The target is an Imm-5-like domain-containing protein.

Target sequence: MTDTELLESLLKEAPKHIVVMWAGDCLEHALTLCRYKDVHASASLKATRDWVEGTMATDEARKRALKAHERARELTKTEHVYLLRASGHAAGTTQVKAHGIQCADYALKAVQVGKRSKRSIERKWQLDTLSNYLDKKTS

Starting nanobody (VHH), numbered sequentially along the chain: QLQLVESGGGLVQAGGSLRLSCTASGSVFAMGWFRQGPGKEREFVASIFIKNGTTYYVDSVKGRFTISRDNAKNTLYLQMNSLKSEDTAVYYCAALPANNDDDELHWGKGTRVTVSS

Predicted starting complex, target first:
């Protein structure tokens, strides 16, 4: 059993809007660590924020997710492919909460393969970030 | 290697209370309790994060169970009140170590809780 089982347990109990914001945070952190910019990654990140604010419909966020996955198929560097897959799953979380863990996993893979951080350090950052959202909701 | 030593299980009548303890041999990032009932898969019960002190519970135990920690003793507690027959299980302490080279959950041997009607 790994740290992923703990994360899955917490995500099962979390409200969807929390998971969407959290997935965006996982994506943004990985993009920052990898020092990578892509218009489709930025659009996917913005979709997580706008959807939670109520200014973007789920259907538009889904379109952004699809474009991020299409972009991933065009890229050749594994680190960047993982960042665009994370982007697609981040925006996809607006439709189905289960995309949140997929986003976190791809974000983690990107920073690991890029040698930007250790797997356990990035997972603990993701767990800490989620716990901060849940603290506000459970107290 | 992080080690976890549990205690406090036993037989109790429905409506009763038990307190479980778990002492960790090293620094932890997060600790929690899981349980496995007869014929069931192991399920999450409660967790606590060391940095921010956040506690989290499965819905079926909210209001009845309280997780807490004594930092000085590196000991995790689960206070279980208003126990039901459905709470009968082996309770496992789990911890994610603070060591950044270890991404595995570490497990205690378990302590049996039996709730009789």
């Amino acid at each position: 059993m790994t740290d992923t089982e703990l994360l899955e347990s917490l995500l099962k109990e979390a409200p969807k809007h929390i998971v969407v914001m959290w997935a965006g945070d996982c994506l943004e952190h990985a993009l920052t660590l990898c020092r990578y910019k892509d218009v489709h990654a930025s659009a996917s990140l913005k979709a997580t924020r706008d959807w939670v604010e109520g200014t973007m419909a789920t259907d538009e966020a889904r379109k952004r997710a699809l474009k991020a996955h299409e972009r991933a198929r065009e890229l050749t560097k594994t680190e960047h492919v993982y960042l665009l897959r994370a982007s697609g799953h981040a925006a996809g979380t607006t439709q189905v909460k289960a995309h949140g863990i997929q986003c976190a996993d791809y974000a983690l893979k990107a920073v690991q393969v890029g040698k930007r951080s250790k797997r356990s350090i990035e997972r603990k950052w993701q767990l800490d970030t989620l716990s901060n959202y849940l603290d506000k909701k459970t107290s | 290697q992080l080690q976890l030593v549990e205690s406090g299980g036993g037989l109790v009548q429905a409506g009763g209370s038990l307190r479980l303890s778990c002492t960790a041999s090293g620094s932890v990032f997060a600790m929690g309790w899981f349980r496995q009932g007869p014929g069931k898969e192991r399920e999450f019960v409660a967790s606590i994060f060391i940095k921010n002190g956040t506690t989290y519970y499965v819905d079926s135990v909210k209001g009845r169970f309280t997780i807490s920690r004594d930092n000085a003793k590196n000991t995790l507690y689960l206070q279980m009140n208003s126990l039901k027959s459905e709470d009968t299980a082996v309770y496992y302490c789990a911890a994610l170590p603070a060591n950044n080279d270890d991404d595995e959950l570490h497990w205690g041997k378990g302590t049996r809780v039996t709730v009789s009607s």

All structures and shifts in binding described here were computed, and none was checked by experiment.

The first trial changed the nanobody from F to L at position 49, N to S at 99 and D to E at 101, and the variant was predicted to bind far worse than the start. Binder F49 had rested against target L10, L127 and S131, while N99 made a backbone hydrogen bond to target K124 and D101 formed a salt bridge with target K118. The variant could not be placed reliably on the target. Leucine may have covered the greasy patch less well than the ring did, but any of the changes could have contributed. The start remained the reference.

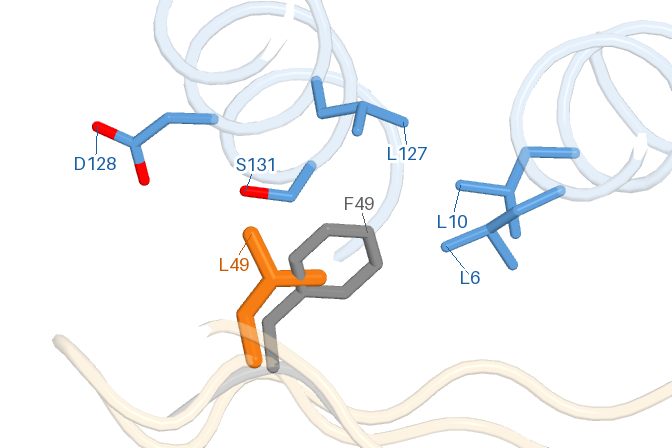
F to L at position 49, with the old side chain in gray, the new one in orange and target residues, including L10, L127 and S131, in blue. The close-ups each come from a single predicted structure, whose polar contacts are dashed; some don't hold up in repeat predictions, and the text doesn't count them.

Changing only F to N at position 29 made the nanobody much less likely to bind, by the model. The ring had lain against target K124, L127 and D128, and without it no dependable binding position emerged. A phenyl ring can cover both a leucine and the hydrocarbon stem of a lysine, which the smaller, polar asparagine probably could not.

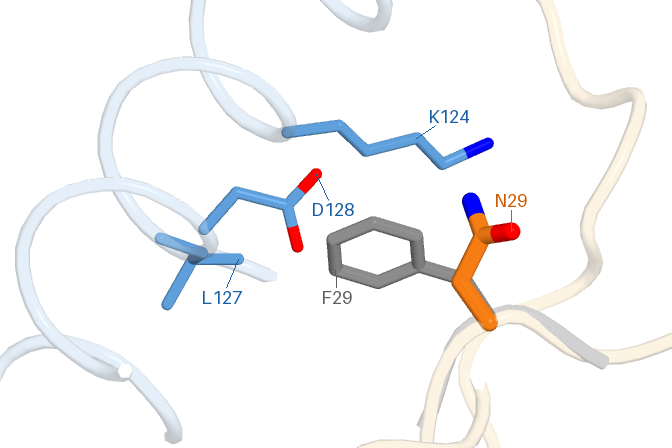
F to N at position 29, overlaid on the reference pose beside target K124, L127 and D128.

Next came L to F at position 96, P to S at 97 and E to D at 104, and predicted binding fell sharply. Binder L96 had contacted target D3 and K124, the P97 backbone had hydrogen-bonded to that lysine, and E104 had only grazed target M1 and T2. Crowding by the new ring is plausible, but the complex was too uncertain to show a cause.

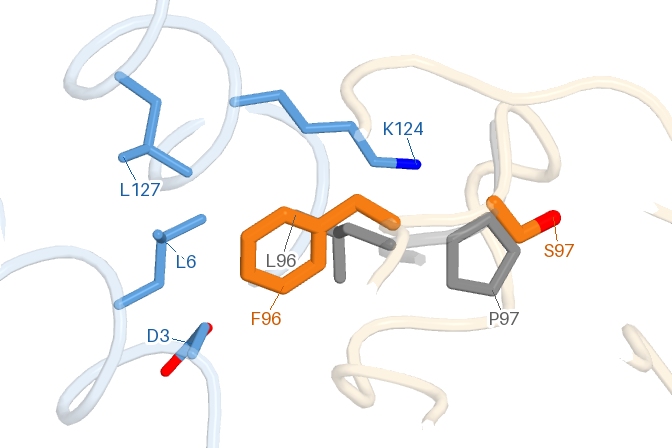
L to F at position 96 and P to S at 97, near target D3, L6, K124 and L127.

With F to I at position 49 and N to D at 99, the model rated binding far less likely. It gave no trustworthy contacts to compare with the old ones. Branched isoleucine may have fitted target L10 and L127 poorly, or the added charge may have disturbed the binder loop that held target K124.

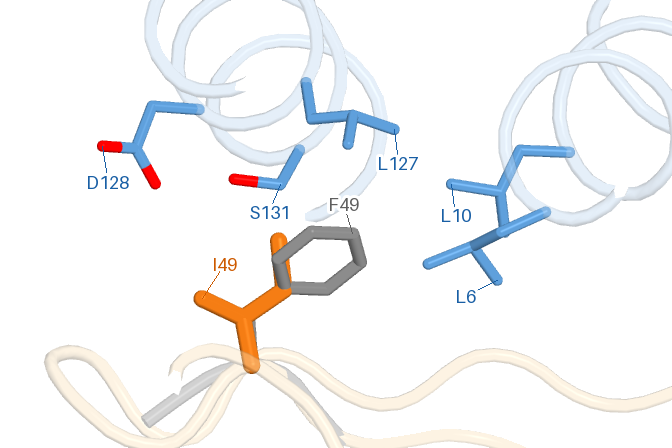
F to I at position 49, superimposed on the reference pose near target L10, L127 and S131.

The fifth trial, D to W at position 101 with L to I at 105, was predicted to bind much worse. Tryptophan cannot replace the salt bridge to target K118, and branching at binder position 105 might have strained its main-chain hydrogen bond with target M1. Neither idea could be checked, because the variant had no convincing placement.

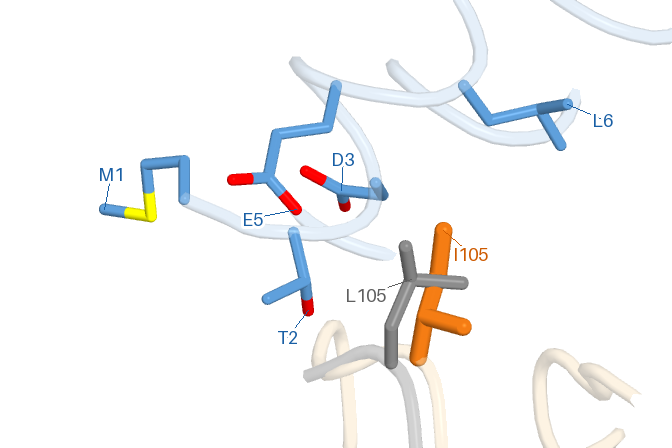
L to I at position 105, beside target M1, T2 and L6.

Pairing F to T at position 29 with F to R at 49 left the nanobody far less likely to bind, by the model. Both rings had touched target L127, and their replacement left the docking unresolved. A small polar residue and a long charged one were presumably poor covers for this leucine-rich surface.

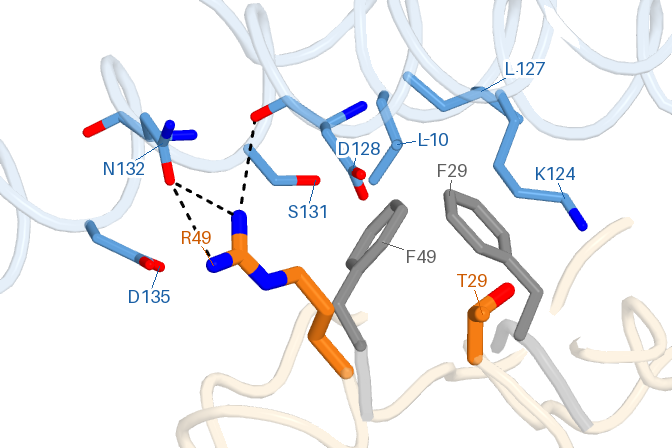
F to T at position 29 and F to R at 49, with target L10, K124, L127, D128 and S131.

F to D at position 49 with A to L at 98 also brought a large predicted loss. Neither the old packing at binder position 49 nor the backbone bond from A98 to target K124 could be followed into the uncertain new structure. Burying a carboxylate against leucines is generally costly, although the bulkier residue at 98 may have shared the blame. The reference was still the start.

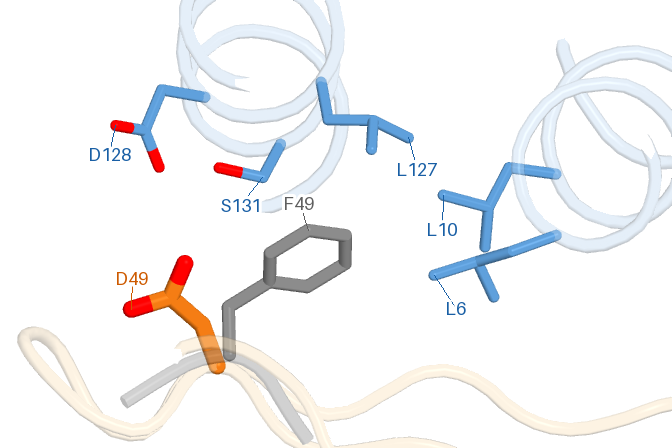
F to D at position 49, laid over the reference pose with target L10, L127, D128 and S131.

The eighth trial combined T to V at position 54 with P to A at 97. It was predicted to bind better and became the reference. Binder T54 had touched target S131 and D135, whereas valine touched only S131, and A97 kept the backbone bond to target K124. Elsewhere, binder R42 gained a salt bridge with target E5, and binder L96 traded its contact with target K124 for one with L6. Removing proline may have let the loop settle differently, but neither change was tried alone.

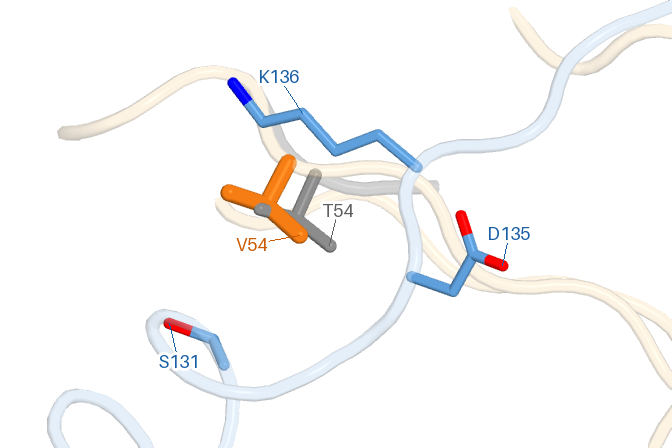
T to V at position 54, near target S131, D135 and K136.

On that background, D to H at position 103 made binding much less likely, by the model. The aspartate had formed a salt bridge with target R119, touched S120 and shared a main-chain hydrogen bond with D3, despite lying near D3's negative charge. The histidine variant found no reliable position, suggesting that the salt bridge mattered more than any relief from repulsion.

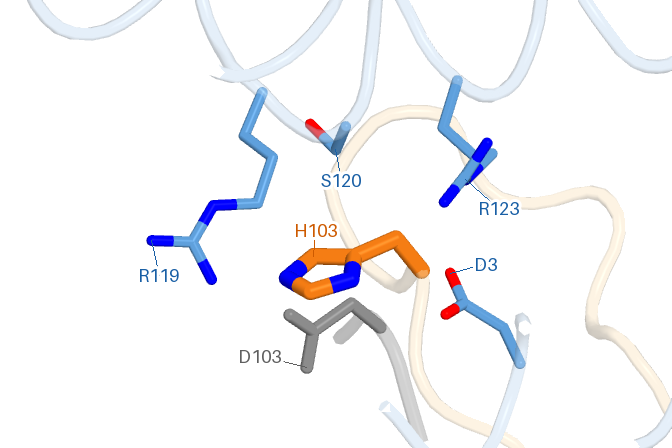
D to H at position 103, among target D3, R119, S120 and R123.

A to I at position 30 improved predicted binding and was carried forward. Alanine had hardly reached target L6, whereas isoleucine packed against it, and binder L105 gained contact with the same leucine. The main-chain bonds from binder D103 to target D3 and from binder L105 to target M1 were lost, so fuller hydrophobic packing apparently outweighed them.

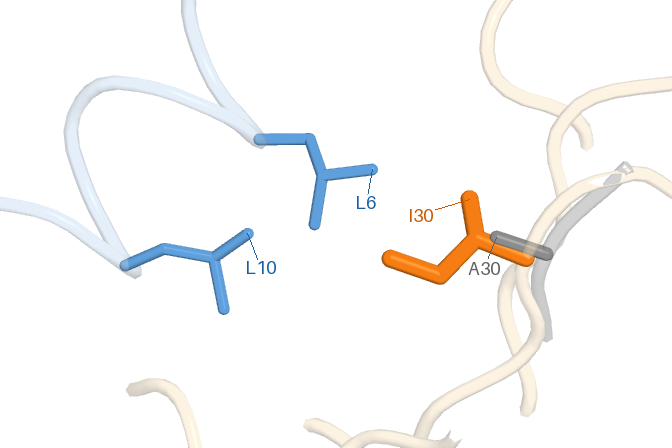
A to I at position 30, beside target L6 and L10.

Against this new reference, A to E at position 98 was predicted to bind worse. Alanine had bonded to target K124 through its backbone, but glutamate only brushed the lysine and formed no salt bridge. Binder D103 regained its bond to target D3, evidently without making up the difference. Backbone placement seems to have counted for more here than an opposite charge.

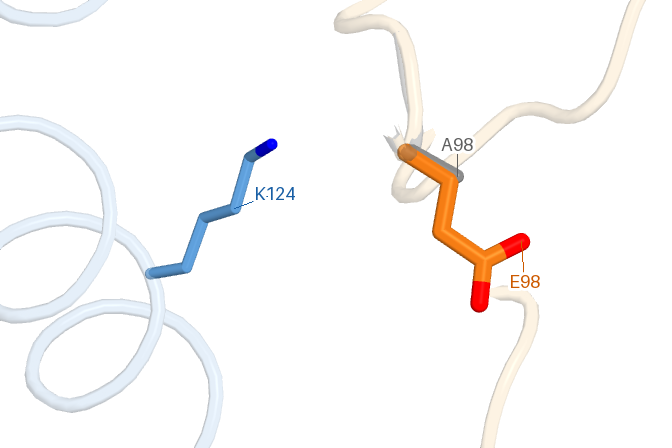
A to E at position 98, next to target K124.

The twelfth trial, N to P at position 100, was less likely to bind, by the model. Proline kept the backbone bond to target S120 but lost asparagine's packing against I121 and its hydrogen bond to K124. Binder A98 also let go of target K124, although binder D102 gained a backbone bond to it. Both the missing side-chain amide and a stiffer loop could have contributed.

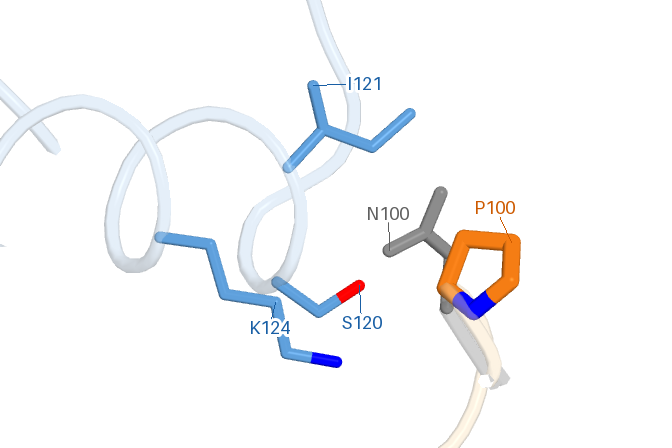
N to P at position 100, with target S120, I121 and K124.

Predicted binding also declined with V to K at position 54. In the current reference, valine lay against target L134 and D135. Lysine retained the D135 contact and added a hydrogen bond to target N132, but left L134, and binder Y56 lost its bond to the backbone of target A14. The new polar contact probably did not repay those losses, and valine stayed.

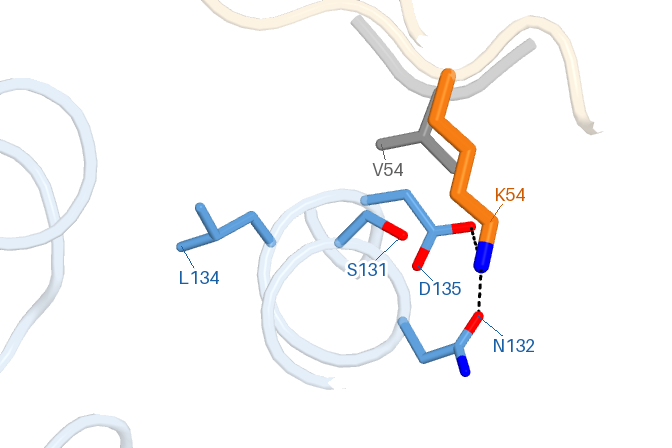
V to K at position 54, near target N132, L134 and D135.

A variant with F to D at position 29, K to H at 51 and L to I at 105 was predicted to bind far worse. Binder K51 had only skimmed target D128, while L105 had nestled against target M1, T2 and L6. No reliable complex was obtained. Position 29 is the leading suspect, since replacing its ring alone had been so damaging and aspartate would also have faced the like charge of target D128.

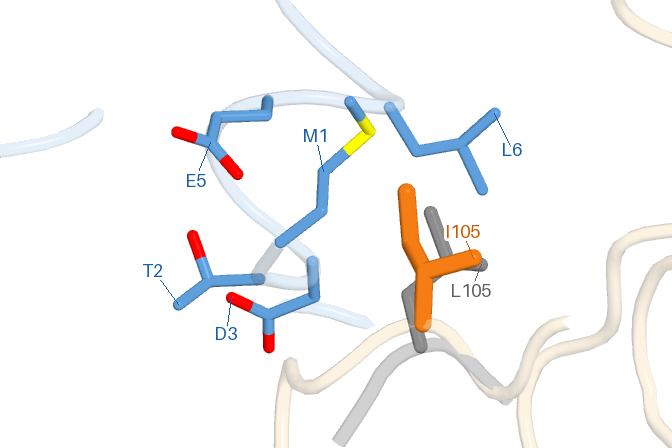
L to I at position 105, overlaid on the reference pose by target M1, T2 and L6.

V to T at position 28, K to R at 51 and E to N at 104 together made binding more likely, by the model, and all were kept. Where lysine had scarcely met target D128, arginine packed against it, formed a salt bridge with it and hydrogen-bonded to target N132. Binder positions 28 and 104 had no consistent target contact before or after. Arginine's broad guanidinium group is therefore the most visible explanation, though its effect was not isolated.

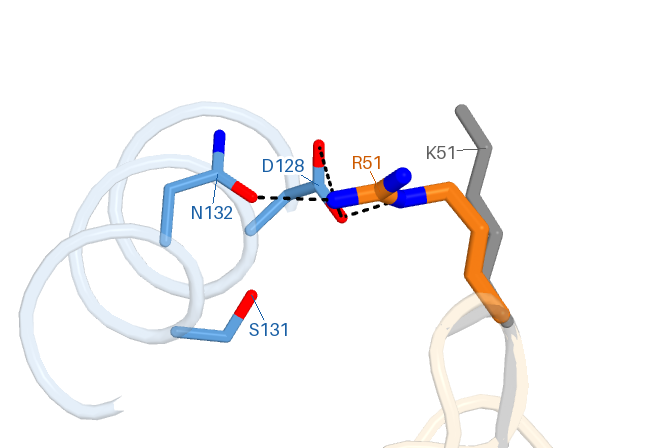
K to R at position 51, beside target D128, S131 and N132.

That variant was the best overall and was predicted to bind far better than the start, with a confidently modelled interface. It carried V to T at position 28, A to I at 30, K to R at 51, T to V at 54, P to A at 97 and E to N at 104.

Final sequence: QLQLVESGGGLVQAGGSLRLSCTASGSTFIMGWFRQGPGKEREFVASIFIRNGVTYYVDSVKGRFTISRDNAKNTLYLQMNSLKSEDTAVYYCAALAANNDDDNLHWGKGTRVTVSS

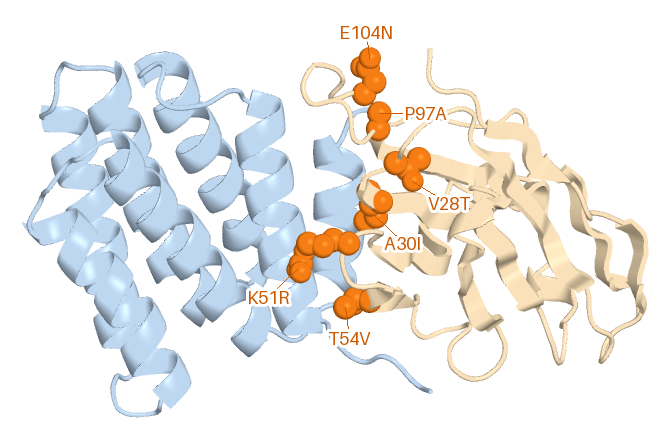
The whole final complex, with the target in pale blue, the binder in pale orange and side chains that differ from the start as orange spheres.

For this target, the predictions favor hydrophobic cover over the helical leucines. That means an aromatic ring at binder position 29 against target K124 and L127, and a larger aliphatic residue such as isoleucine at 30 against target L6. Valine is preferred to lysine at 54, beside target L134. Binder F44, F49 and Y56 cover target L10, and F49 looks worth keeping, although it was only ever changed alongside other residues.

Around that core, the predictions favor matched charges: binder R51 with target D128, D101 with target K118 and D103 with target R119, the last having the most direct support. They also favor a binder loop at 97 to 100 that offers its backbone to target K124 and S120, with alanines at 97 and 98 and asparagine at 100. They argue against polar or charged replacements for the rings at 29 and 49, histidine at 103, proline at 100, and adding a charge at 54 or 98 merely because an opposite one lies nearby.